Changing a nanobody against a nuclear transport factor 2 family protein

The target, a nuclear transport factor 2 family protein from an Armatimonadota bacterium: MTTQEIAVTLVELCRAGKLDEAYPTLFADNAVHIEGTGEVTTGLSAILANAEAFDAETAVSDVTVQGPFVHGDQFALHYAMTMTTKATGASMPFAEVALYEVSNGKIVSEKFLYGVG

The starting nanobody, numbered sequentially: EVQLVESGGGLVQPGGSLRLSCAASGRTERILEMGWFRQAPGKGRELVASIDGIGDTIYYPDSVEGRFTISRDNAKRMVYLQMNSLRAEDTAVYYCAALYVLSISRFRRYWGQGTQVTVSS

A model of the two together, with the target as the first chain:
Amino acid sequence: MTTQEIAVTLVELCRAGKLDEAYPTLFADNAVHIEGTGEVTTGLSAILANAEAFDAETAVSDVTVQGPFVHGDQFALHYAMTMTTKATGASMPFAEVALYEVSNGKIVSEKFLYGVG
Amino acid sequence: EVQLVESGGGLVQPGGSLRLSCAASGRTERILEMGWFRQAPGKGRELVASIDGIGDTIYYPDSVEGRFTISRDNAKRMVYLQMNSLRAEDTAVYYCAALYVLSISRFRRYWGQGTQVTVSS
Repeated sequence: MTTQEIAVTLVELCRAGKLDEAYPTLFADNAVHIEGTGEVTTGLSAILANAEAFDAETAVSDVTVQGPFVHGDQFALHYAMTMTTKATGASMPFAEVALYEVSNGKIVSEKFLYGVG
Repeated sequence: EVQLVESGGGLVQPGGSLRLSCAASGRTERILEMGWFRQAPGKGRELVASIDGIGDTIYYPDSVEGRFTISRDNAKRMVYLQMNSLRAEDTAVYYCAALYVLSISRFRRYWGQGTQVTVSS
């Protein structure tokens, strides 16, 4: 897949609430996840484990995605969503920019920017 | 990069009251939820009250509902737990906690150092 095709597919999956399909389909096994804090998670298995823990405790709704903004082997998305804890019902809006790098037809890096931290 | 500091613990007789305070500092704008947990000797941490980042949603488990009240003062970056009608079973270390949202697929819980509450005659 080209970088453009990967970026469009990721946007479609995110808008459809299918981020769980995006990771195994579009990401390399050795992909890295870089938080806005600078913390790095290495490997798709670890990224999926974090996502599963998050999904077990938190529901996401009202998702909007702007993009893709593609240049070379990189692209950016803007995400906005509402997050709600399942146990207590606590709920707030969140937003972030994500930067992606593509290599050999797979996403190898995702970096999240939400400032502040 | 959130720090939580508890205060207000102590020794009290059954039926008495205490007010716990939690001062939050650092980058707090991605905190989804603040709350109080307690840990009795030999047991795991138990949630006893929570309040969302804007103060609209409050939760209590059955064991403390009607006796404990959580509140917040956003200007002072404080969260409070008013504990009334205390019982011996409420004896525990009480921890302030914050649920911090990282990216859309990841969170982190920050903890304070804890404050001891002892209820005995």

Every structure and binding verdict here comes from computation, not measurement.

1. Let's talk about threonine in place of Ser103, leucine in place of Phe107 and lysine in place of Arg108, all in the binder's CDR3. Together they greatly hurt predicted binding. Ser103 hydrogen-bonds to target His33 and Glu35; threonine gives up those bonds for one to Glu96. Leucine loses target Glu57, and lysine, though still positive, drops the salt bridge to Glu39.

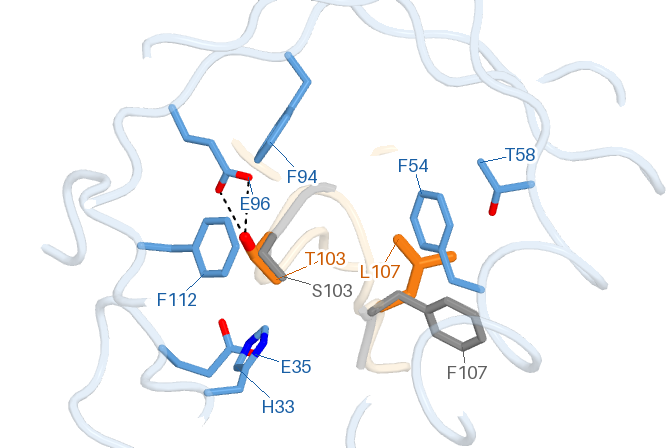
Thr103 and Leu107 near target His33, Glu35 and Phe54, with old side chains gray, new ones orange and target residues blue. Dashes in these pictures mark polar contacts in a single prediction; the text follows the consensus of the predictions, so the two can differ.

2. Lysine in place of Arg27 and valine in place of Glu29 (CDR1), with isoleucine in place of Tyr59 (CDR2): the predicted call is far worse. The original CDR1 pair rests on target Val116, and Tyr59 on Thr88. This design cannot be placed reliably, so the cause stays open.

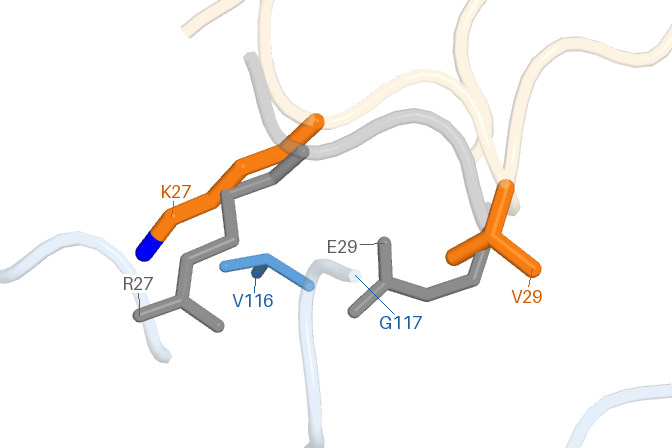
Lys27 and Val29 with target Val116 and Gly117.

3. The design with asparagine in place of Arg30 and phenylalanine in place of Leu32, modelled with the target, seems a far weaker binder. In CDR1, Arg30 pairs with target Glu96 and bonds to Ala95's backbone; short, neutral asparagine does neither. Phenylalanine reaches target Met83 but leaves Thr85 and Phe94.

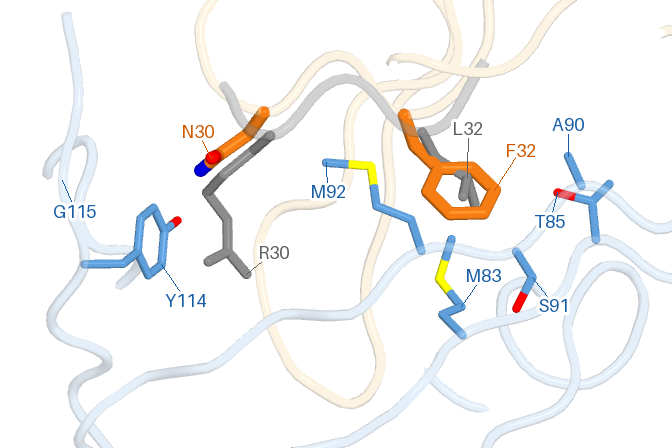
Asn30 and Phe32 with target Met83, Met92 and Tyr114.

4. With asparagine in place of Asp52 (CDR2), and tyrosine in place of both Leu99 and Ser105 (CDR3), the binder is predicted to grip better. Ser105 packs only against target Ala51, whereas tyrosine's broad ring also covers Leu19, Tyr23, Phe54 and Asp55, plausibly burying more of this largely hydrophobic helical surface. Tyr99 adds a hydrogen bond to target Thr58, and Asn52 one to Ser91's backbone. All three carry forward in the new incumbent, their separate contributions unknown.

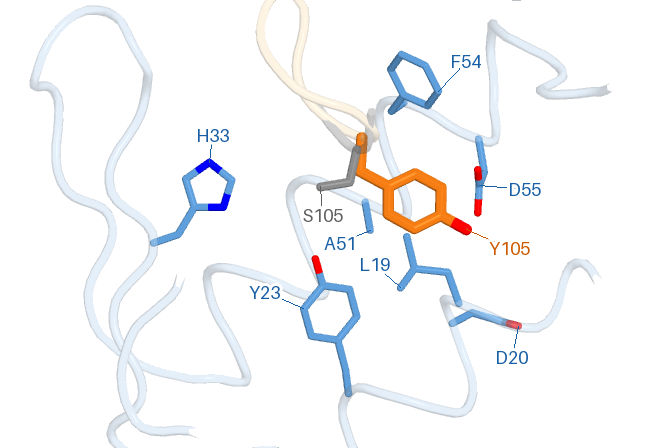
Tyr105 with target Leu19, Tyr23, Ala51 and Phe54.

5. The design with serine in place of Tyr59 and asparagine in place of Ser103 is expected to bind far worse. Little Ser59 only grazes target Thr88, where the ring lies in the incumbent. Asn103 still bonds to target His33 and Glu35, but its backbone bond to Glu35 disappears.

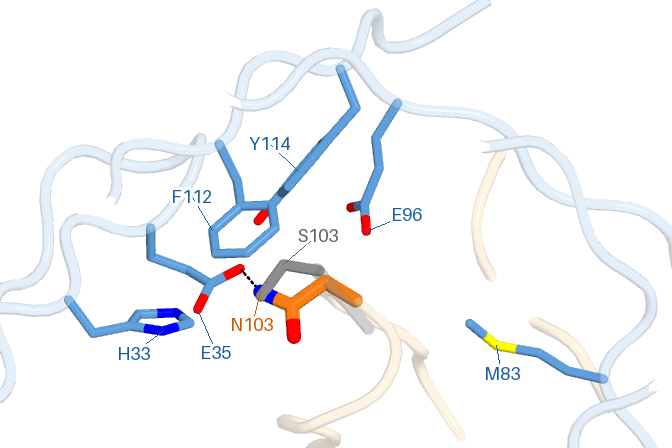
Asn103 with target His33, Glu35 and Phe112.

6. With isoleucine in place of Val101 and leucine in place of Ile104, predicted affinity probably rises above the incumbent's. In CDR3, the larger Ile101 keeps target Met83 and Phe94. Leu104 trades target Phe112 for Val60 while retaining Leu19, Met81 and Met83. A closer fit among these greasy side chains is a reasonable inference. This design becomes the incumbent.

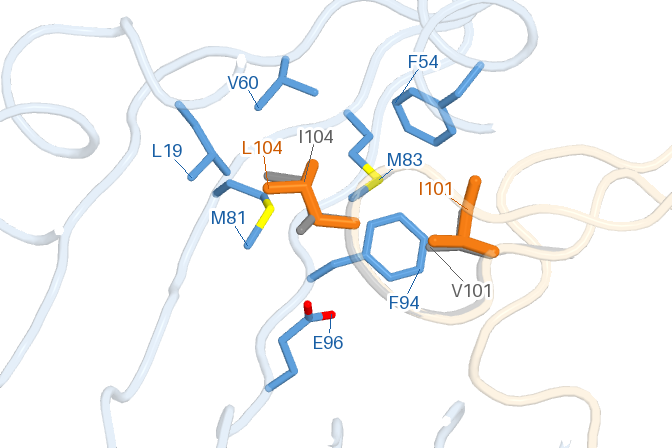
Ile101 and Leu104 with target Leu19, Val60, Met83 and Phe94.

7. Consider aspartate in place of Gly53 (CDR2) and alanine in place of Arg109 (CDR3). They badly hurt predicted binding. Alanine cannot keep the salt bridge to target Glu57. Aspartate sets a charge against nonpolar target Met92, which glycine scarcely meets, and binder Leu32 loses its hold on that methionine.

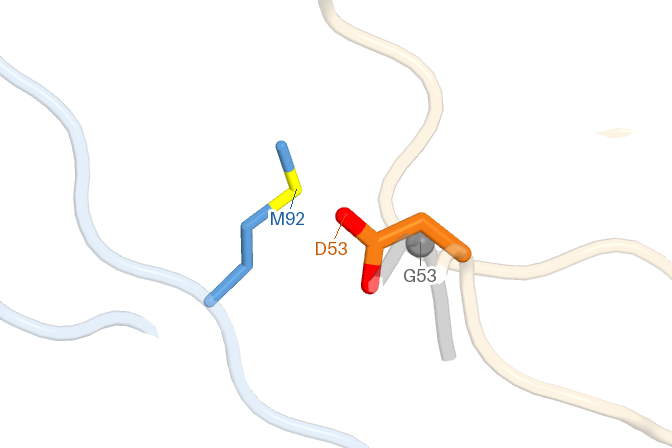
Asp53 with target Met92.

8. For histidine in place of Leu102 and asparagine in place of Leu104, both in CDR3, the computed call is worse. Histidine still leans on target Glu35. Asn104 keeps the backbone bond to target Glu96 but loses the packing against Leu19, Val60, Met81 and Met83, suggesting that a polar amide suits this pocket poorly.

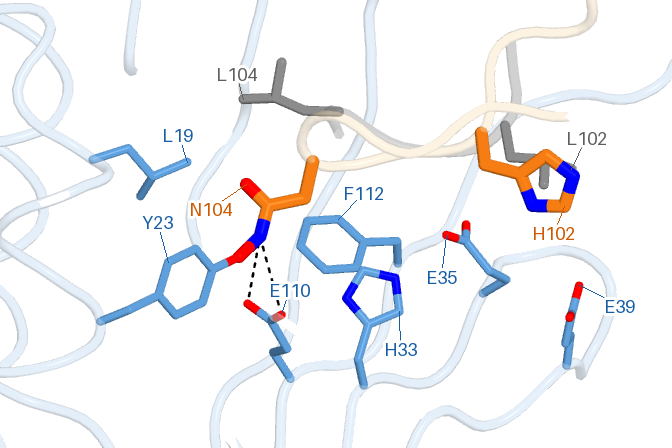
His102 and Asn104 with target Leu19, His33 and Glu35.

9. Modelled with the target, the design with phenylalanine in place of Leu32 and tyrosine in place of Ser50 (CDR2) looks much weaker. Leu32 nestles against target Met83, Met92 and Phe94, while Ser50 just brushes Thr88. Two added rings may crowd this region, but no dependable pose emerges to show it.

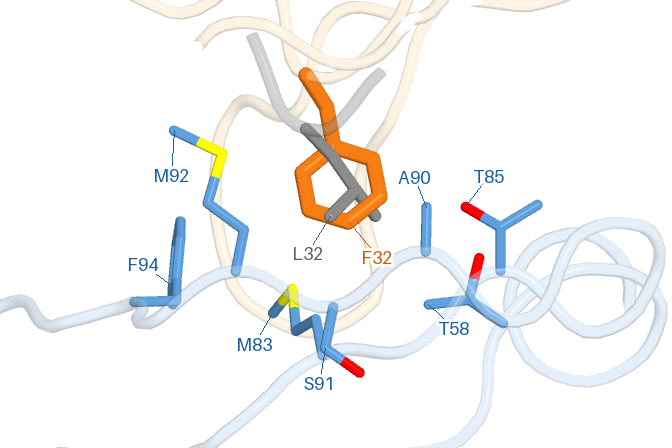
Phe32 with target Met83, Met92 and Phe94.

10. With glutamine in place of Arg30, leucine in place of Ser103 and isoleucine in place of Tyr105, the binder's predicted grip is far worse. The changes remove the charge facing target Glu96, the hydroxyl by His33 and Glu35, and the ring on the helices. The pose is too uncertain to apportion blame.

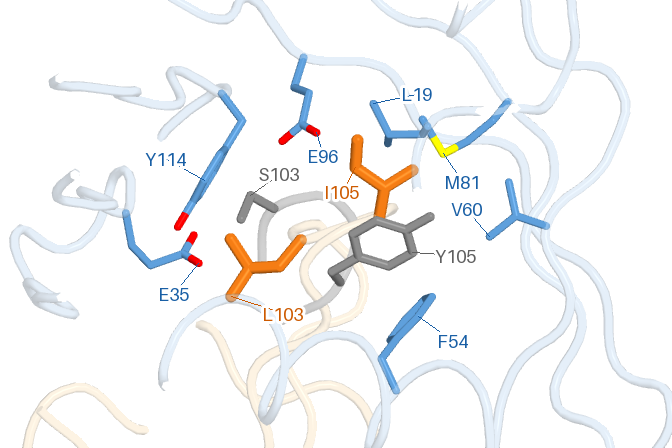
Leu103 and Ile105 with target Leu19, Glu35 and Phe54.

11. The design with asparagine in place of Gly53 and isoleucine in place of both Leu102 and Leu104 is predicted to bind much worse. Ile102 keeps target Glu35, while Ile104 gives up Val60 and Met83 for Phe112. Asn53 presses on target Met92 and, as with Asp53, binder Leu32 shifts, hinting that any side chain at 53 may disturb that packing.

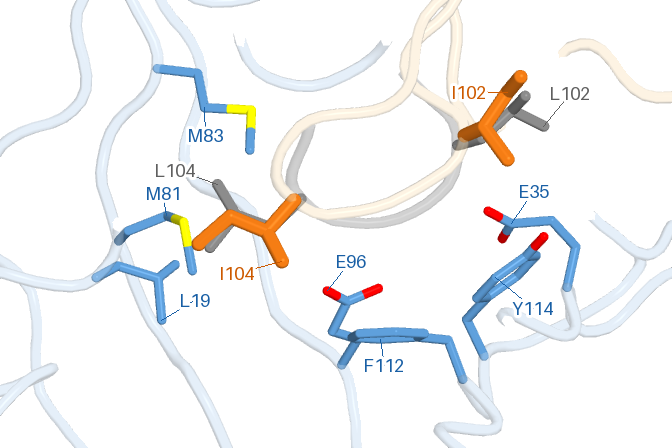
Ile102 and Ile104 with target Leu19, Glu35, Met81 and Phe112.

12. With serine in place of Glu29 and glutamate in place of Tyr59, modelled affinity probably sinks below the incumbent's. Glu59 still meets target Thr88, and Ser29 gains a backbone bond with Gly117, although binder Arg27 loses its bond to target Gly115. These contacts do not clearly explain the decline.

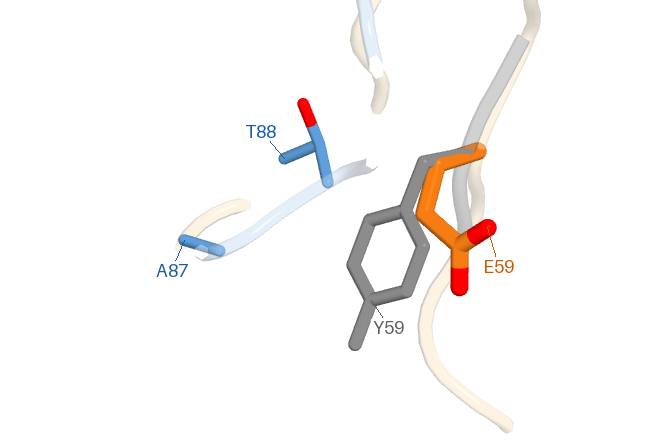
Glu59 with target Ala87 and Thr88.

13. Take phenylalanine in place of Leu32, serine in place of Thr57 (CDR2) and leucine in place of Tyr105. They sharply hurt predicted binding. Phe32 again misses target Phe94, and binder Arg30 loses its links to target Ala95 and Glu96, perhaps displaced by the nearby ring. Ser57 loosens from target Ala90, and Leu105 falls short of Tyr23.

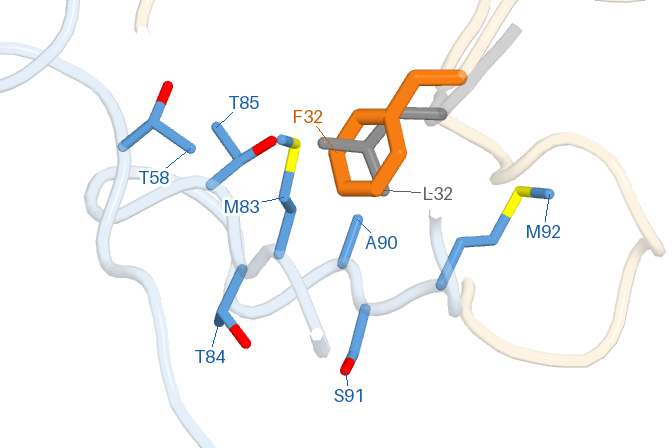
Phe32 with target Met83, Ala90 and Met92.

14. For leucine in place of Ile31 (CDR1) and serine in place of Phe107 (CDR3), the predicted call is better. Leu31 makes only glancing contact with the target, and Ser107 keeps Phe54 while losing Ala53, so neither directly explains the gain. Binder Thr28 and Glu29, however, now form backbone hydrogen bonds with target Val116, suggesting that CDR1 settles more favorably. This design is the new incumbent.

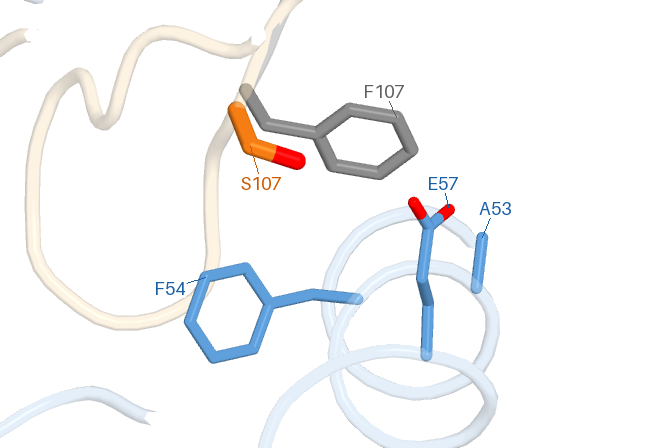
Ser107 with target Ala53, Phe54 and Glu57.

15. In the modelled complex, the design with glutamate in place of Arg30 and glutamine in place of Arg106 (CDR3) seems a weaker binder. Both changes remove salt bridges, to target Glu96 and Glu35 respectively, a likely cost on this acidic surface. Gln106 preserves the hydrogen bond to target Thr41, but CDR1's backbone bonds to Val116 vanish.

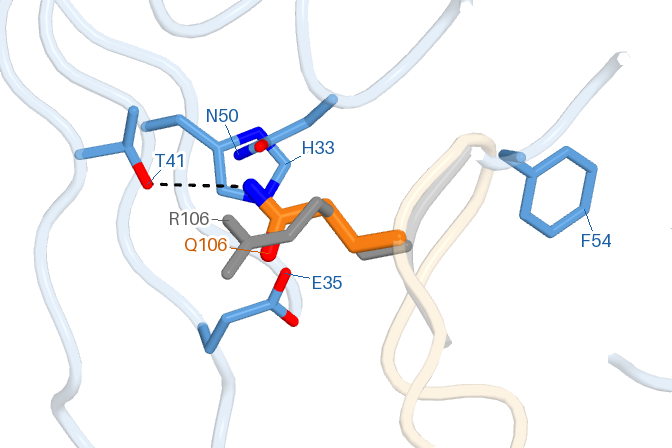
Gln106 with target His33, Glu35, Thr41 and Asn50.

16. With lysine in place of both Ser50 and Tyr99, and isoleucine in place of Leu102, the binder is expected to grip far worse. Tyr99 lies against target Glu57 and bonds to Thr58, and flexible lysine may be a poor substitute despite its complementary charge. Without a trustworthy pose, that remains conjecture.

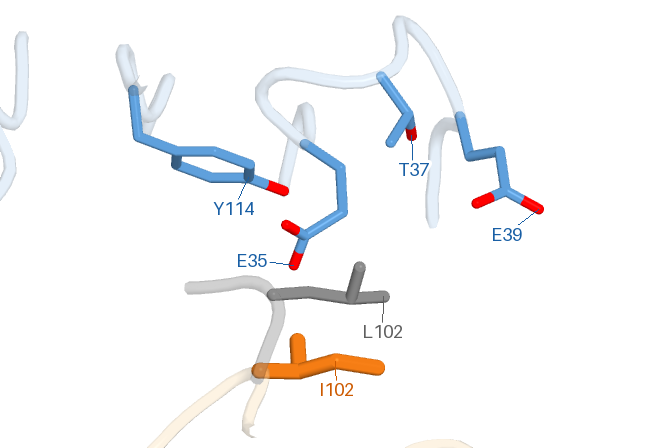
Ile102, overlaid on the incumbent's pose, with target Glu35, Thr37 and Glu39.

Design 14 is the overall best, predicted to bind far better than the start. It carries Leu31, Asn52, Tyr99, Ile101, Leu104, Tyr105 and Ser107.

Its sequence: EVQLVESGGGLVQPGGSLRLSCAASGRTERLLEMGWFRQAPGKGRELVASINGIGDTIYYPDSVEGRFTISRDNAKRMVYLQMNSLRAEDTAVYYCAAYYILSLYRSRRYWGQGTQVTVSS

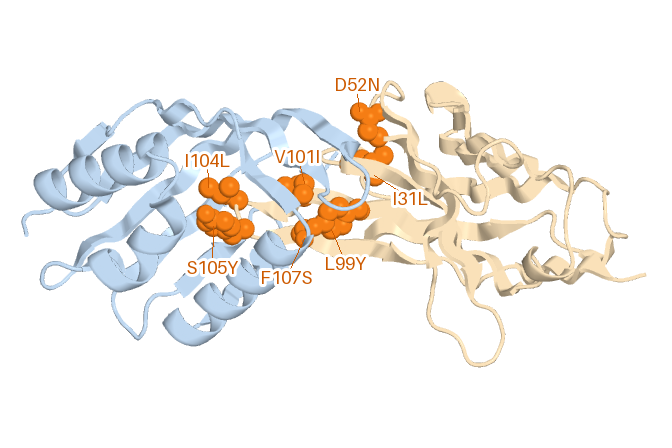
The final complex, target pale blue and binder pale orange, with changed side chains as orange spheres.

Because changes always come in groups, lessons about single positions are inferences. The predictions favor a hydrophobic center: binder Ile101 and Leu32 on target Phe94, Leu104 among target Leu19, Val60 and Met81, and Tyr105 across the target's helices. Around it, they favor arginines at binder positions 30, 106, 108 and 109, facing target Glu96, Glu35, Glu39 and Glu57. Hydrogen bonds complete the fit, from binder Ser103 to target His33 and Glu35, Tyr99 to Thr58, Asn52 to Ser91, and CDR1's backbone to Val116. Binder position 107 needs no ring.

The predictions argue against replacing those arginines, Ser103 or Tyr59, and against phenylalanine at 32, a polar residue at 104, or added bulk at 50 and 53.